Nanobody variants against the C2 domain of AGE-1

The target is the C2 PI3K-type domain of phosphatidylinositol 3-kinase AGE-1 from Caenorhabditis briggsae.

Target sequence: LDSNLMIRPVNVTGLPFTASHDIYLGMEFKVYVGTLTLATIKIPRVPTTKLVWKREFFTFDLYMKDMPPSAILSVRVYSMKTTKMKEEIELGWVNISLSDWRDELRQGQIKLNLWGPEPSANRSRIGHNGAKIGTSLSVTVEISSHGRRVKMPNEAQYK

Starting nanobody, numbered sequentially rather than by an antibody scheme: EVQLVESGGGVVQPGGSLRLSCAASGFALSENRMYWYRQAAGIERELIASISVLGSTTYADSVKGRFTISRDNSENTMYLQMNSLRAEDTGLYYCVKRIRGWAETSKPKLVWGQGTLVTVSS

A model of the two together, with the target as the first chain:
Amino acid sequence: LDSNLMIRPVNVTGLPFTASHDIYLGMEFKVYVGTLTLATIKIPRVPTTKLVWKREFFTFDLYMKDMPPSAILSVRVYSMKTTKMKEEIELGWVNISLSDWRDELRQGQIKLNLWGPEPSANRSRIGHNGAKIGTSLSVTVEISSHGRRVKMPNEAQYK
Amino acid sequence: EVQLVESGGGVVQPGGSLRLSCAASGFALSENRMYWYRQAAGIERELIASISVLGSTTYADSVKGRFTISRDNSENTMYLQMNSLRAEDTGLYYCVKRIRGWAETSKPKLVWGQGTLVTVSS
């Protein structure tokens, strides 16, 4: 009844630089509706020479019953050097609807082609065909609410 | 940096009412699911109410129909209206923020206020 939205990174391809032991890759997943951020998760960093994540889901503090079909997942990928771990360099981003055409949660593994990090880009753009502009990055994520079909609630119910 | 400060507790007779407040600083209350917990002496803390970013509410069975969680985003403040109070409602009441997500192999990290004491006695 009160299942949470869960996500995990599966893989990343198309780094715009040669992998190195002194460069790490991080990810941020954000869920929002309109201008409201509902939840944000930062995934622990991994070395670019070994782009492997534990097979474990990260749980948003966000129940499926509270997530309308208009909810958007924002994925941001960044790098940092071991000598400057506080300096994140954005590599790409993408925004995708969390619901499918039936207003059900998109579940399972989804390959996302990222947009480049260019400052003038329209960051509210929805879609995952961004690999055509400024980056070759793709991210595969897995989205779940424990494997059950979940009808996302009608927005008119929230007043 | 992140702070939660509860107020409004006190001594009240059975059947009485109290309204608790939780002032938040260091983050936007409107962008976070918020919780009320309580703790009676010698008992583990109990989750009693929550309010989502979009305003939906949940309540523990022990308080349904008697307690109402609400918030005022312009004041960055959350409230708990407690009606028809009973002796078993006596305890420390905490407002709580969870982190927005956590790994499956860990527990959610919680930010707690200092608590405000509610005493229901005849």

All structures and effects described here are computed predictions, not measurements, and real binding may differ.

If serines in place of Arg100 and Thr105, both in CDR3, are engineered into this binder, the target is predicted to find it a much tighter partner. Arg100 lies against target Ala39, whereas Ser100 sits against target Phe60 and still hydrogen-bonds to the backbone of target Asp61. Ser105 loses the threonine's hydrogen bond to target Glu56. Binder Glu31 gains contact with target Thr37, and binder Arg33 and Tyr35 settle against Asp61. A small residue at 100 may let the surfaces come closer, although neither change is tested alone. Both are carried forward.

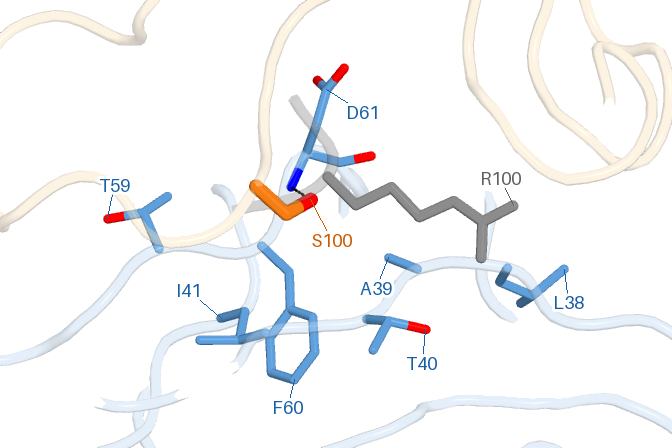
Serine in place of Arg100 near target Ala39, Phe60 and Asp61, with the old side chain gray, the new one orange and target residues blue. Dashes in these pictures mark polar contacts in a single prediction; some don't hold up in repeat predictions, and the text doesn't count them.

With isoleucine in place of Val53 in CDR2 and glutamine in place of Ser100, affinity is estimated to be far lower than that of the best design so far. Ile53 touches target Leu36 and Leu38 just as valine does. Gln100 leaves target Phe60 for Ala39 and the backbone of Thr40, and the newly gained contacts of binder Glu31 and Arg33 disappear. This resembles the arrangement with arginine, suggesting that length at 100 is the problem, though isoleucine may contribute. Neither change is kept.

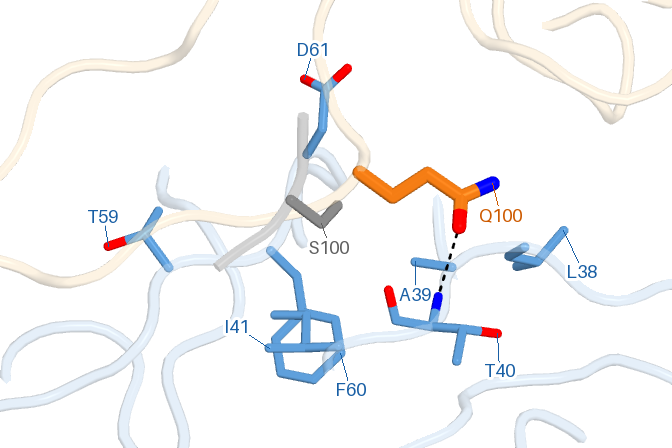
Glutamine in place of Ser100, with target Ala39, Thr40, Phe60 and Asp61.

Serine in place of Arg33 in CDR1, together with tyrosine in place of Trp102 in CDR3, is expected to strongly disfavor complex formation. Arg33 forms a salt bridge with target Asp66 and rests against Asp61 and Tyr63, while serine only grazes Asp61. Trp102 covers target Thr59, Phe60 and Asp61, but the smaller tyrosine ring reaches only Thr59. Either loss could matter, and the variant is dropped.

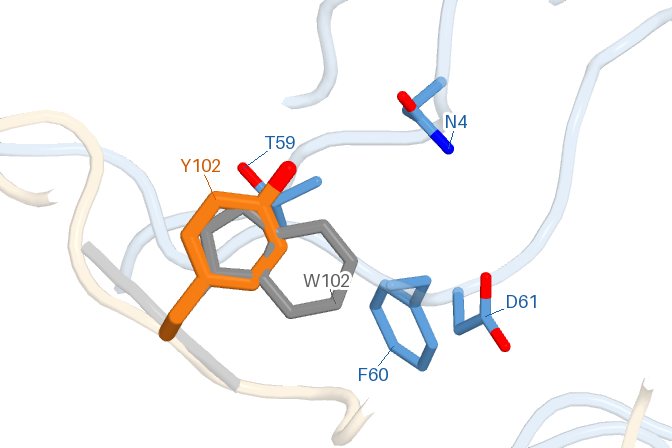
Tyrosine in place of Trp102, with target Thr59, Phe60 and Asp61.

The predicted effect of proline in place of Val53 and arginine in place of Ser100 on binding is strongly negative. The variant has no reliable docked position to compare with the old contacts, those of Val53 with target Leu36 and Leu38 and of Ser100 with target Phe60 and Asp61. Renewed bulk at 100 is a plausible cause, and proline may also constrain CDR2. Both changes are discarded.

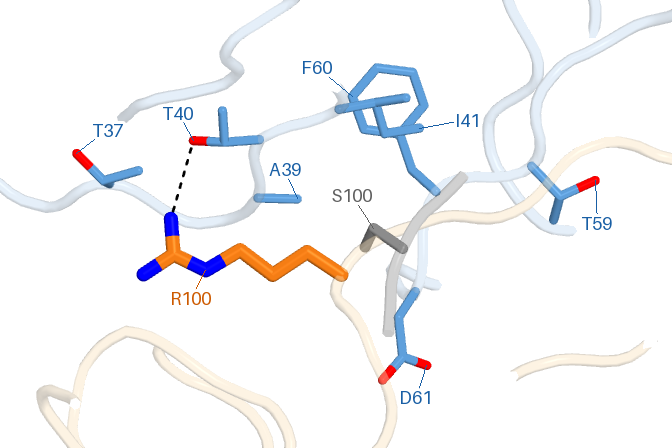
Arginine in place of Ser100, with target Ala39, Phe60 and Asp61.

With phenylalanine in place of Leu54 in CDR2, modelled binding is worse than that of the best design so far. Leucine touches target Leu38, Pro68 and Tyr158. The ring keeps the latter two but trades Leu38 for Asp66, and binder Arg98 loses its hydrogen bond to target Tyr63. This largely nonpolar patch seems to suit a branched aliphatic side chain better than a flat ring, and Leu54 stays.

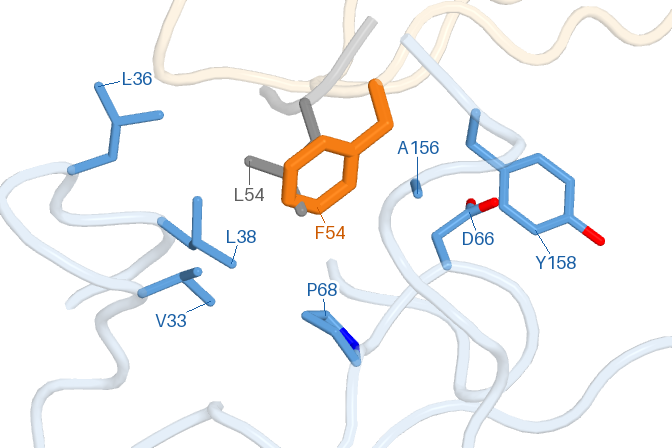
Phenylalanine in place of Leu54, with target Leu38, Asp66, Pro68 and Tyr158.

Tyrosine in place of Ser100 with serine in place of Trp102 is a large predicted regression from the best design so far. The original pair contacts target Thr59, Phe60 and Asp61, but the variant cannot be placed on the target with any certainty. An aromatic ring at 100 apparently cannot stand in for one removed from 102. Neither change is adopted.

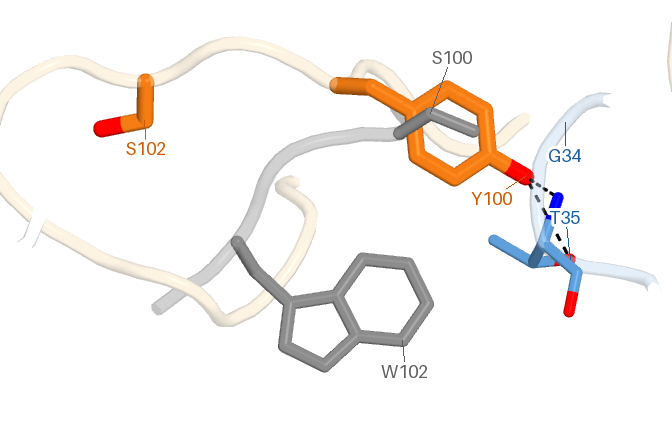
Tyrosine in place of Ser100 and serine in place of Trp102, with the old binder laid onto the new pose and target Gly34 and Thr35 drawn.

If asparagine in place of Trp102 is the only change, the target is predicted to find the binder a much looser partner. No dependable binding geometry emerges. Asparagine could in principle keep the backbone hydrogen bonds to target Thr59, so the result suggests that the broad indole surface lying across target Thr59 to Asp61 is itself important. Trp102 is retained.

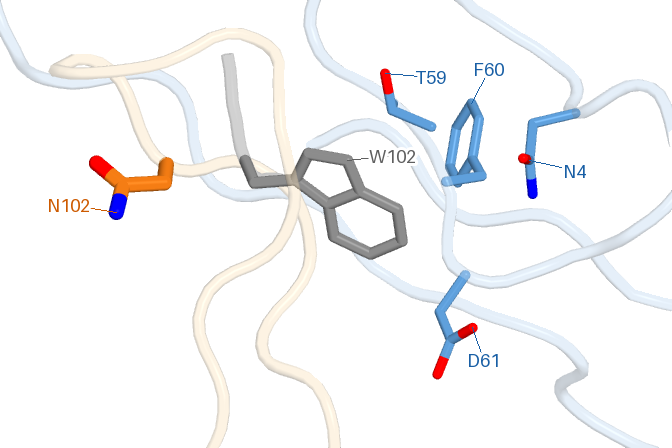
Asparagine in place of Trp102, with target Asn4, Thr59, Phe60 and Asp61.

With tyrosine in place of Glu104 in CDR3, estimated affinity is probably lower than that of the best design so far. Both residues touch target Met6 and pair with the backbone of target Phe57, but tyrosine lies against target His146 and gives up the packing on Phe57. This modest exchange does not clearly explain a loss. Glu104 stays.

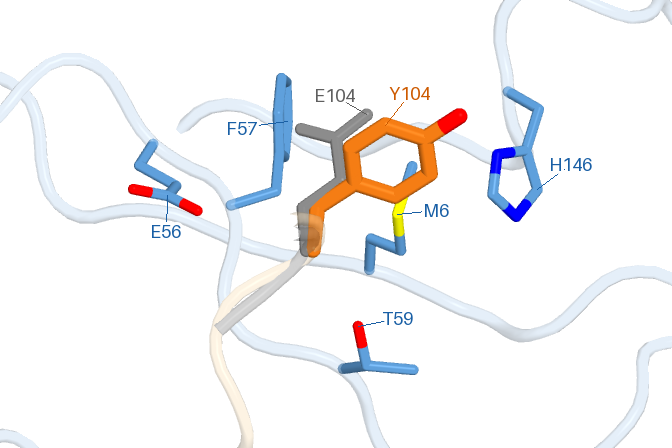
Tyrosine in place of Glu104, with target Met6, Phe57 and His146.

Asparagine in place of Tyr35 in CDR1, combined with leucine in place of Val53, is expected to weigh heavily against complex formation. Tyr35 both leans on and hydrogen-bonds to target Asp61, and Val53 meets target Leu36 and Leu38. The variant's placement is too uncertain to assign new contacts. Asparagine may be too short to reach Asp61, or leucine may fit poorly, and the two effects cannot be separated. The pair is set aside.

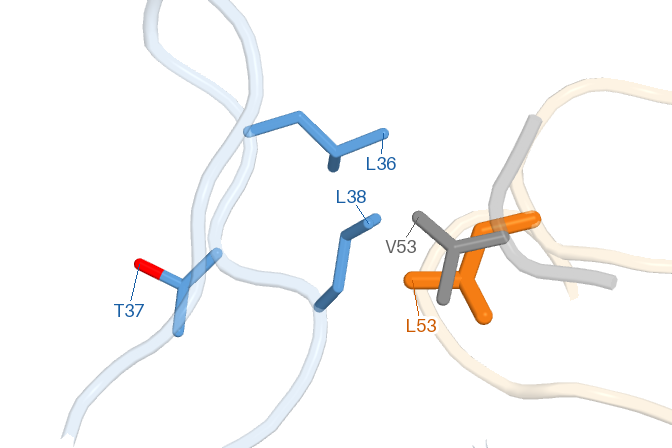
Leucine in place of Val53, with target Leu36, Thr37 and Leu38.

The computed effect of asparagine in place of Arg33 and tyrosine in place of Trp102 on binding is negative. Asn33 exchanges the salt bridge with target Asp66 for a hydrogen bond to the backbone of target Asp61, while Tyr102 again fails to cover target Phe60 and Asp61. The setback is smaller than when Ser33 accompanies the same tyrosine, which hints that asparagine suits position 33 better than serine. The variant is not carried forward.

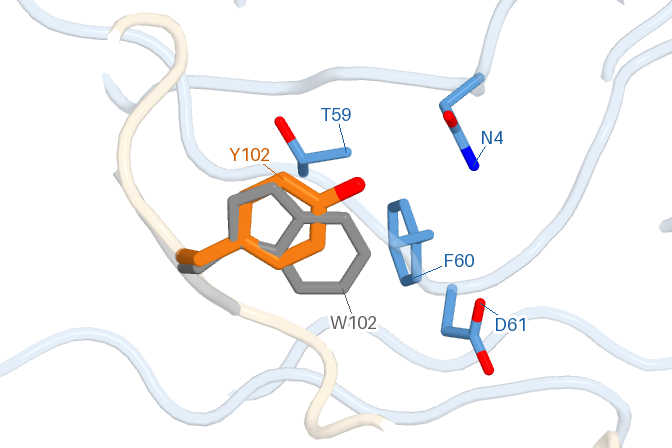
Tyrosine in place of Trp102, beside target Asn4, Thr59, Phe60 and Asp61.

With proline in place of Ala103 in CDR3, predicted binding is slightly better than that of the best design so far. Both residues rest against target Glu56, so the contacts do not explain the difference. Proline may steady the loop a little between binder Trp102 and Glu104, which both pair with the target's backbone. Pro103 is carried forward.

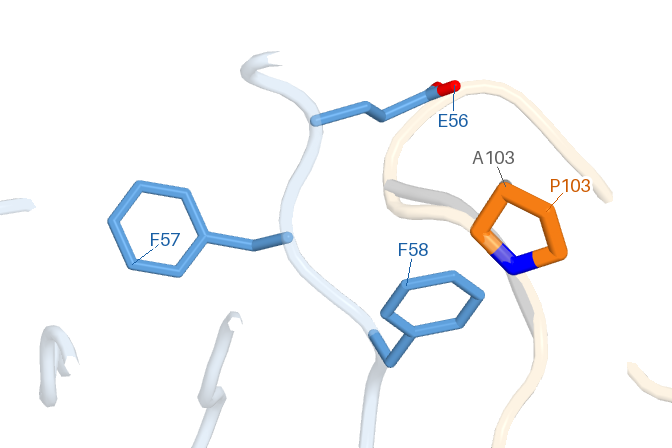
Proline in place of Ala103, with target Glu56, Phe57 and Phe58.

Asparagine in place of Arg33 with alanine in place of Ser52 in CDR2 is a predicted improvement on the best design so far. Asn33 gives up target Tyr63 and the salt bridge with Asp66, but stays against target Asp61 and hydrogen-bonds to its backbone. Ala52 touches Asp66 as serine does. The salt bridge thus appears dispensable, perhaps because a short amide bonded to the main chain costs less flexibility than a long arginine. Alanine may share the credit, and both changes are kept.

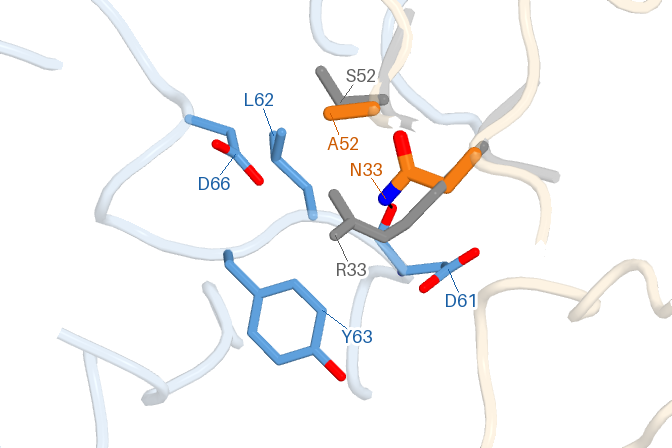
Asparagine in place of Arg33 and alanine in place of Ser52, with target Asp61, Tyr63 and Asp66.

If histidine in place of Glu104 and lysine in place of Ser105 are introduced, the target is expected to bind the nanobody about as tightly as before. His104 preserves the contacts with target Met6 and Phe57, including the backbone pairing, and adds target His146. Ser105 hydrogen-bonds to target Glu56 in the best design so far, whereas lysine finds no lasting partner. The gain and loss may cancel, or both may be minor. Neither change is taken up.

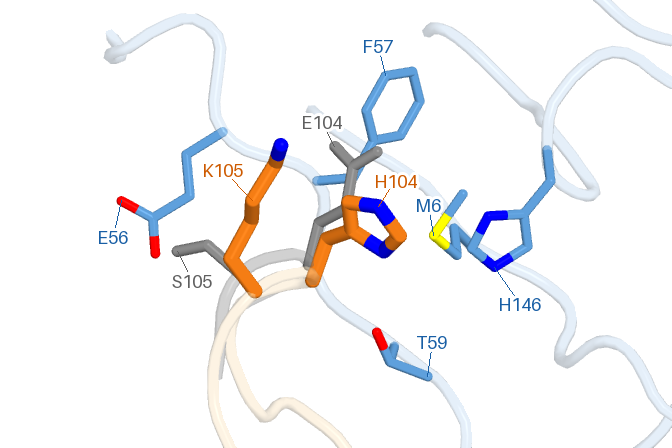
Histidine in place of Glu104 and lysine in place of Ser105, with target Met6, Glu56, Phe57 and His146.

With alanine back in place of Pro103, affinity is estimated to be close to that of the best design so far. Alanine only brushes target Glu56, Phe57 and Thr59. Binder Glu104 no longer rests on Phe57, and binder Ser105 loses its hydrogen bonds to Glu56. These contacts seem to count for little, and any advantage of proline looks marginal. Pro103 remains.

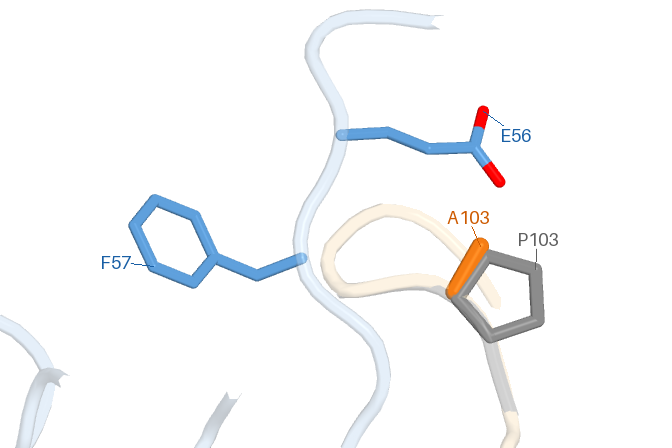
Alanine in place of Pro103, with target Glu56 and Phe57.

Phenylalanine in place of Leu54 together with alanine in place of Pro103 is predicted to disfavor complex formation. Here the ring keeps leucine's contacts with target Leu38 and Pro68 and adds Val33, Leu36, Ala156 and Tyr158, while the CDR2 backbone gains hydrogen bonds to Tyr158. Ala103 still touches target Glu56, but binder Ser105 again loses its bonds there. Since alanine alone is about neutral and phenylalanine alone is unfavorable, the ring is the likelier cause, although its wider contacts do not show why. The variant is dropped.

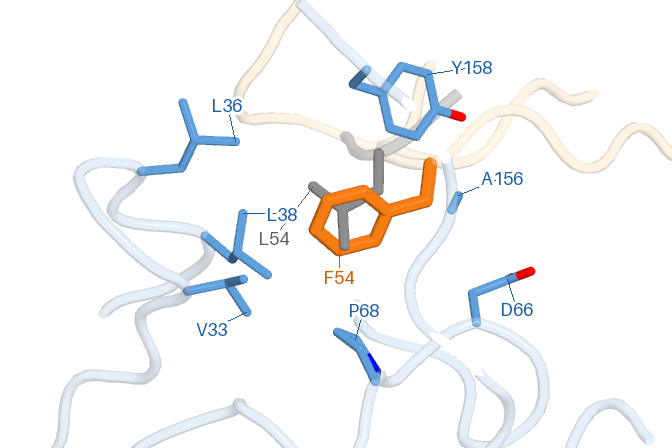
Phenylalanine in place of Leu54, with target Val33, Leu36, Leu38, Pro68, Ala156 and Tyr158.

The modelled effect of arginine in place of Asn33 and tyrosine in place of Trp102 on binding is strongly negative. Arginine restores the salt bridge with target Asp66, but loses the bond to the Asp61 backbone and brings its positive charge near target Lys65. Tyrosine once more gives up target Phe60 and Asp61. Charge repulsion may compound the reduced packing. Neither change is kept.

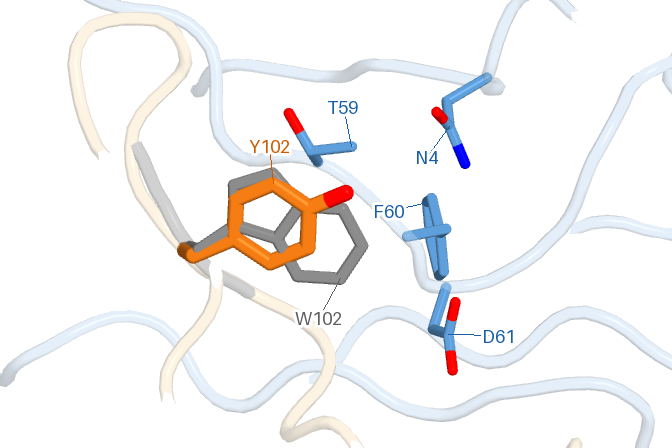
Tyrosine in place of Trp102, near target Thr59, Phe60 and Asp61.

With glutamine in place of Ser100 and histidine in place of Trp102, computed binding is far worse than that of the best design so far. Gln100 shifts from target Phe60 to Ala39, Thr40 and Asp61. His102 holds on to target Thr59 but reaches neither Phe60 nor Asp61. Both positions therefore lose Phe60, and a new salt bridge from binder Arg98 to target Asp61 apparently cannot compensate. Ser100 and Trp102 stay.

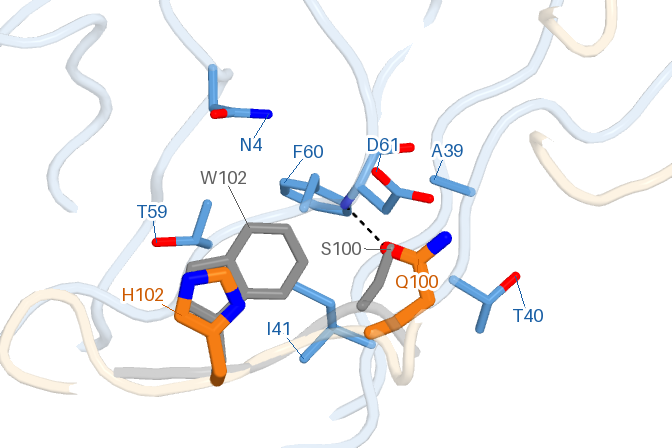
Glutamine in place of Ser100 and histidine in place of Trp102, with target Ala39, Thr40, Thr59, Phe60 and Asp61.

Proline in place of Val53 with tyrosine in place of Trp102 is a predicted regression from the best design so far. Proline keeps valine's contact with target Leu38. Tyrosine keeps the backbone hydrogen bonds to target Thr59 but loses Phe60 and Asp61. That recurring loss is a plausible explanation, though a cost from proline cannot be excluded. The variant is not adopted.

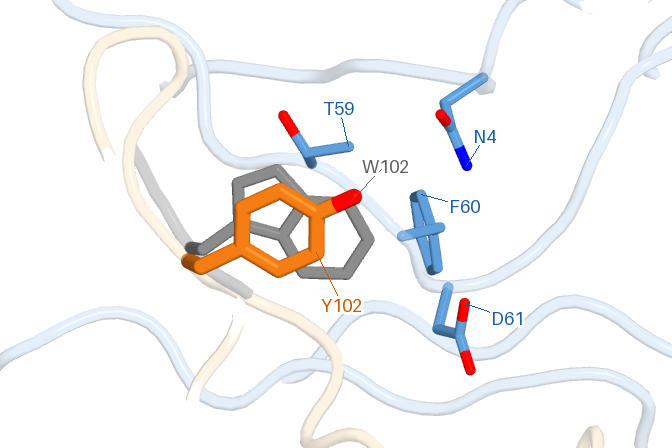
Tyrosine in place of Trp102, shown with target Asn4 and Thr59 to Asp61.

The best design overall has asparagine in place of Arg33, alanine in place of Ser52, serine in place of Arg100, proline in place of Ala103 and serine in place of Thr105. It is predicted to bind far better than the starting nanobody, and its interface is modelled with confidence.

Final sequence: EVQLVESGGGVVQPGGSLRLSCAASGFALSENNMYWYRQAAGIERELIASIAVLGSTTYADSVKGRFTISRDNSENTMYLQMNSLRAEDTGLYYCVKRISGWPESSKPKLVWGQGTLVTVSS

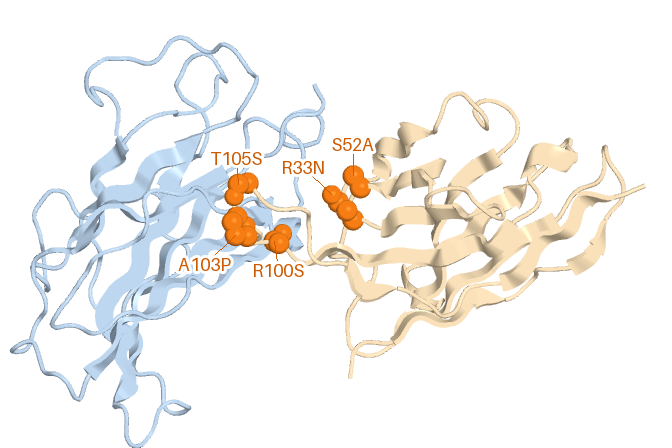
The whole final complex, with the target pale blue, the binder pale orange and the side chains that differ from the start as orange spheres.

The predictions favor a binder centered on target Thr59, Phe60 and Asp61, with the backbone of binder Gly101, Trp102 and Glu104 paired to that of target Thr59 and Phe57. Tryptophan at binder position 102 is the clearest preference, since every variant with a smaller residue there fares worse, even when the backbone bonds survive. Serine is favored at 100 over arginine, glutamine or tyrosine, though these are only compared alongside other changes. Around target Asp61, the preferred design offers neutral hydrogen-bonding side chains, binder Asn33 and Tyr35, while the small binder Ala52 sits by target Asp66.

Next to this core, the predictions favor moderate aliphatic side chains, binder Val53 and Leu54, on the patch formed by target Leu38 and Pro68. Binder positions 103 to 105 are more tolerant, with at most a slight preference for proline at 103 and a probable cost for tyrosine at 104. The changes to avoid are less bulk at 102, more bulk at 100 and phenylalanine at 54, even in variants that add a salt bridge or touch more of the target.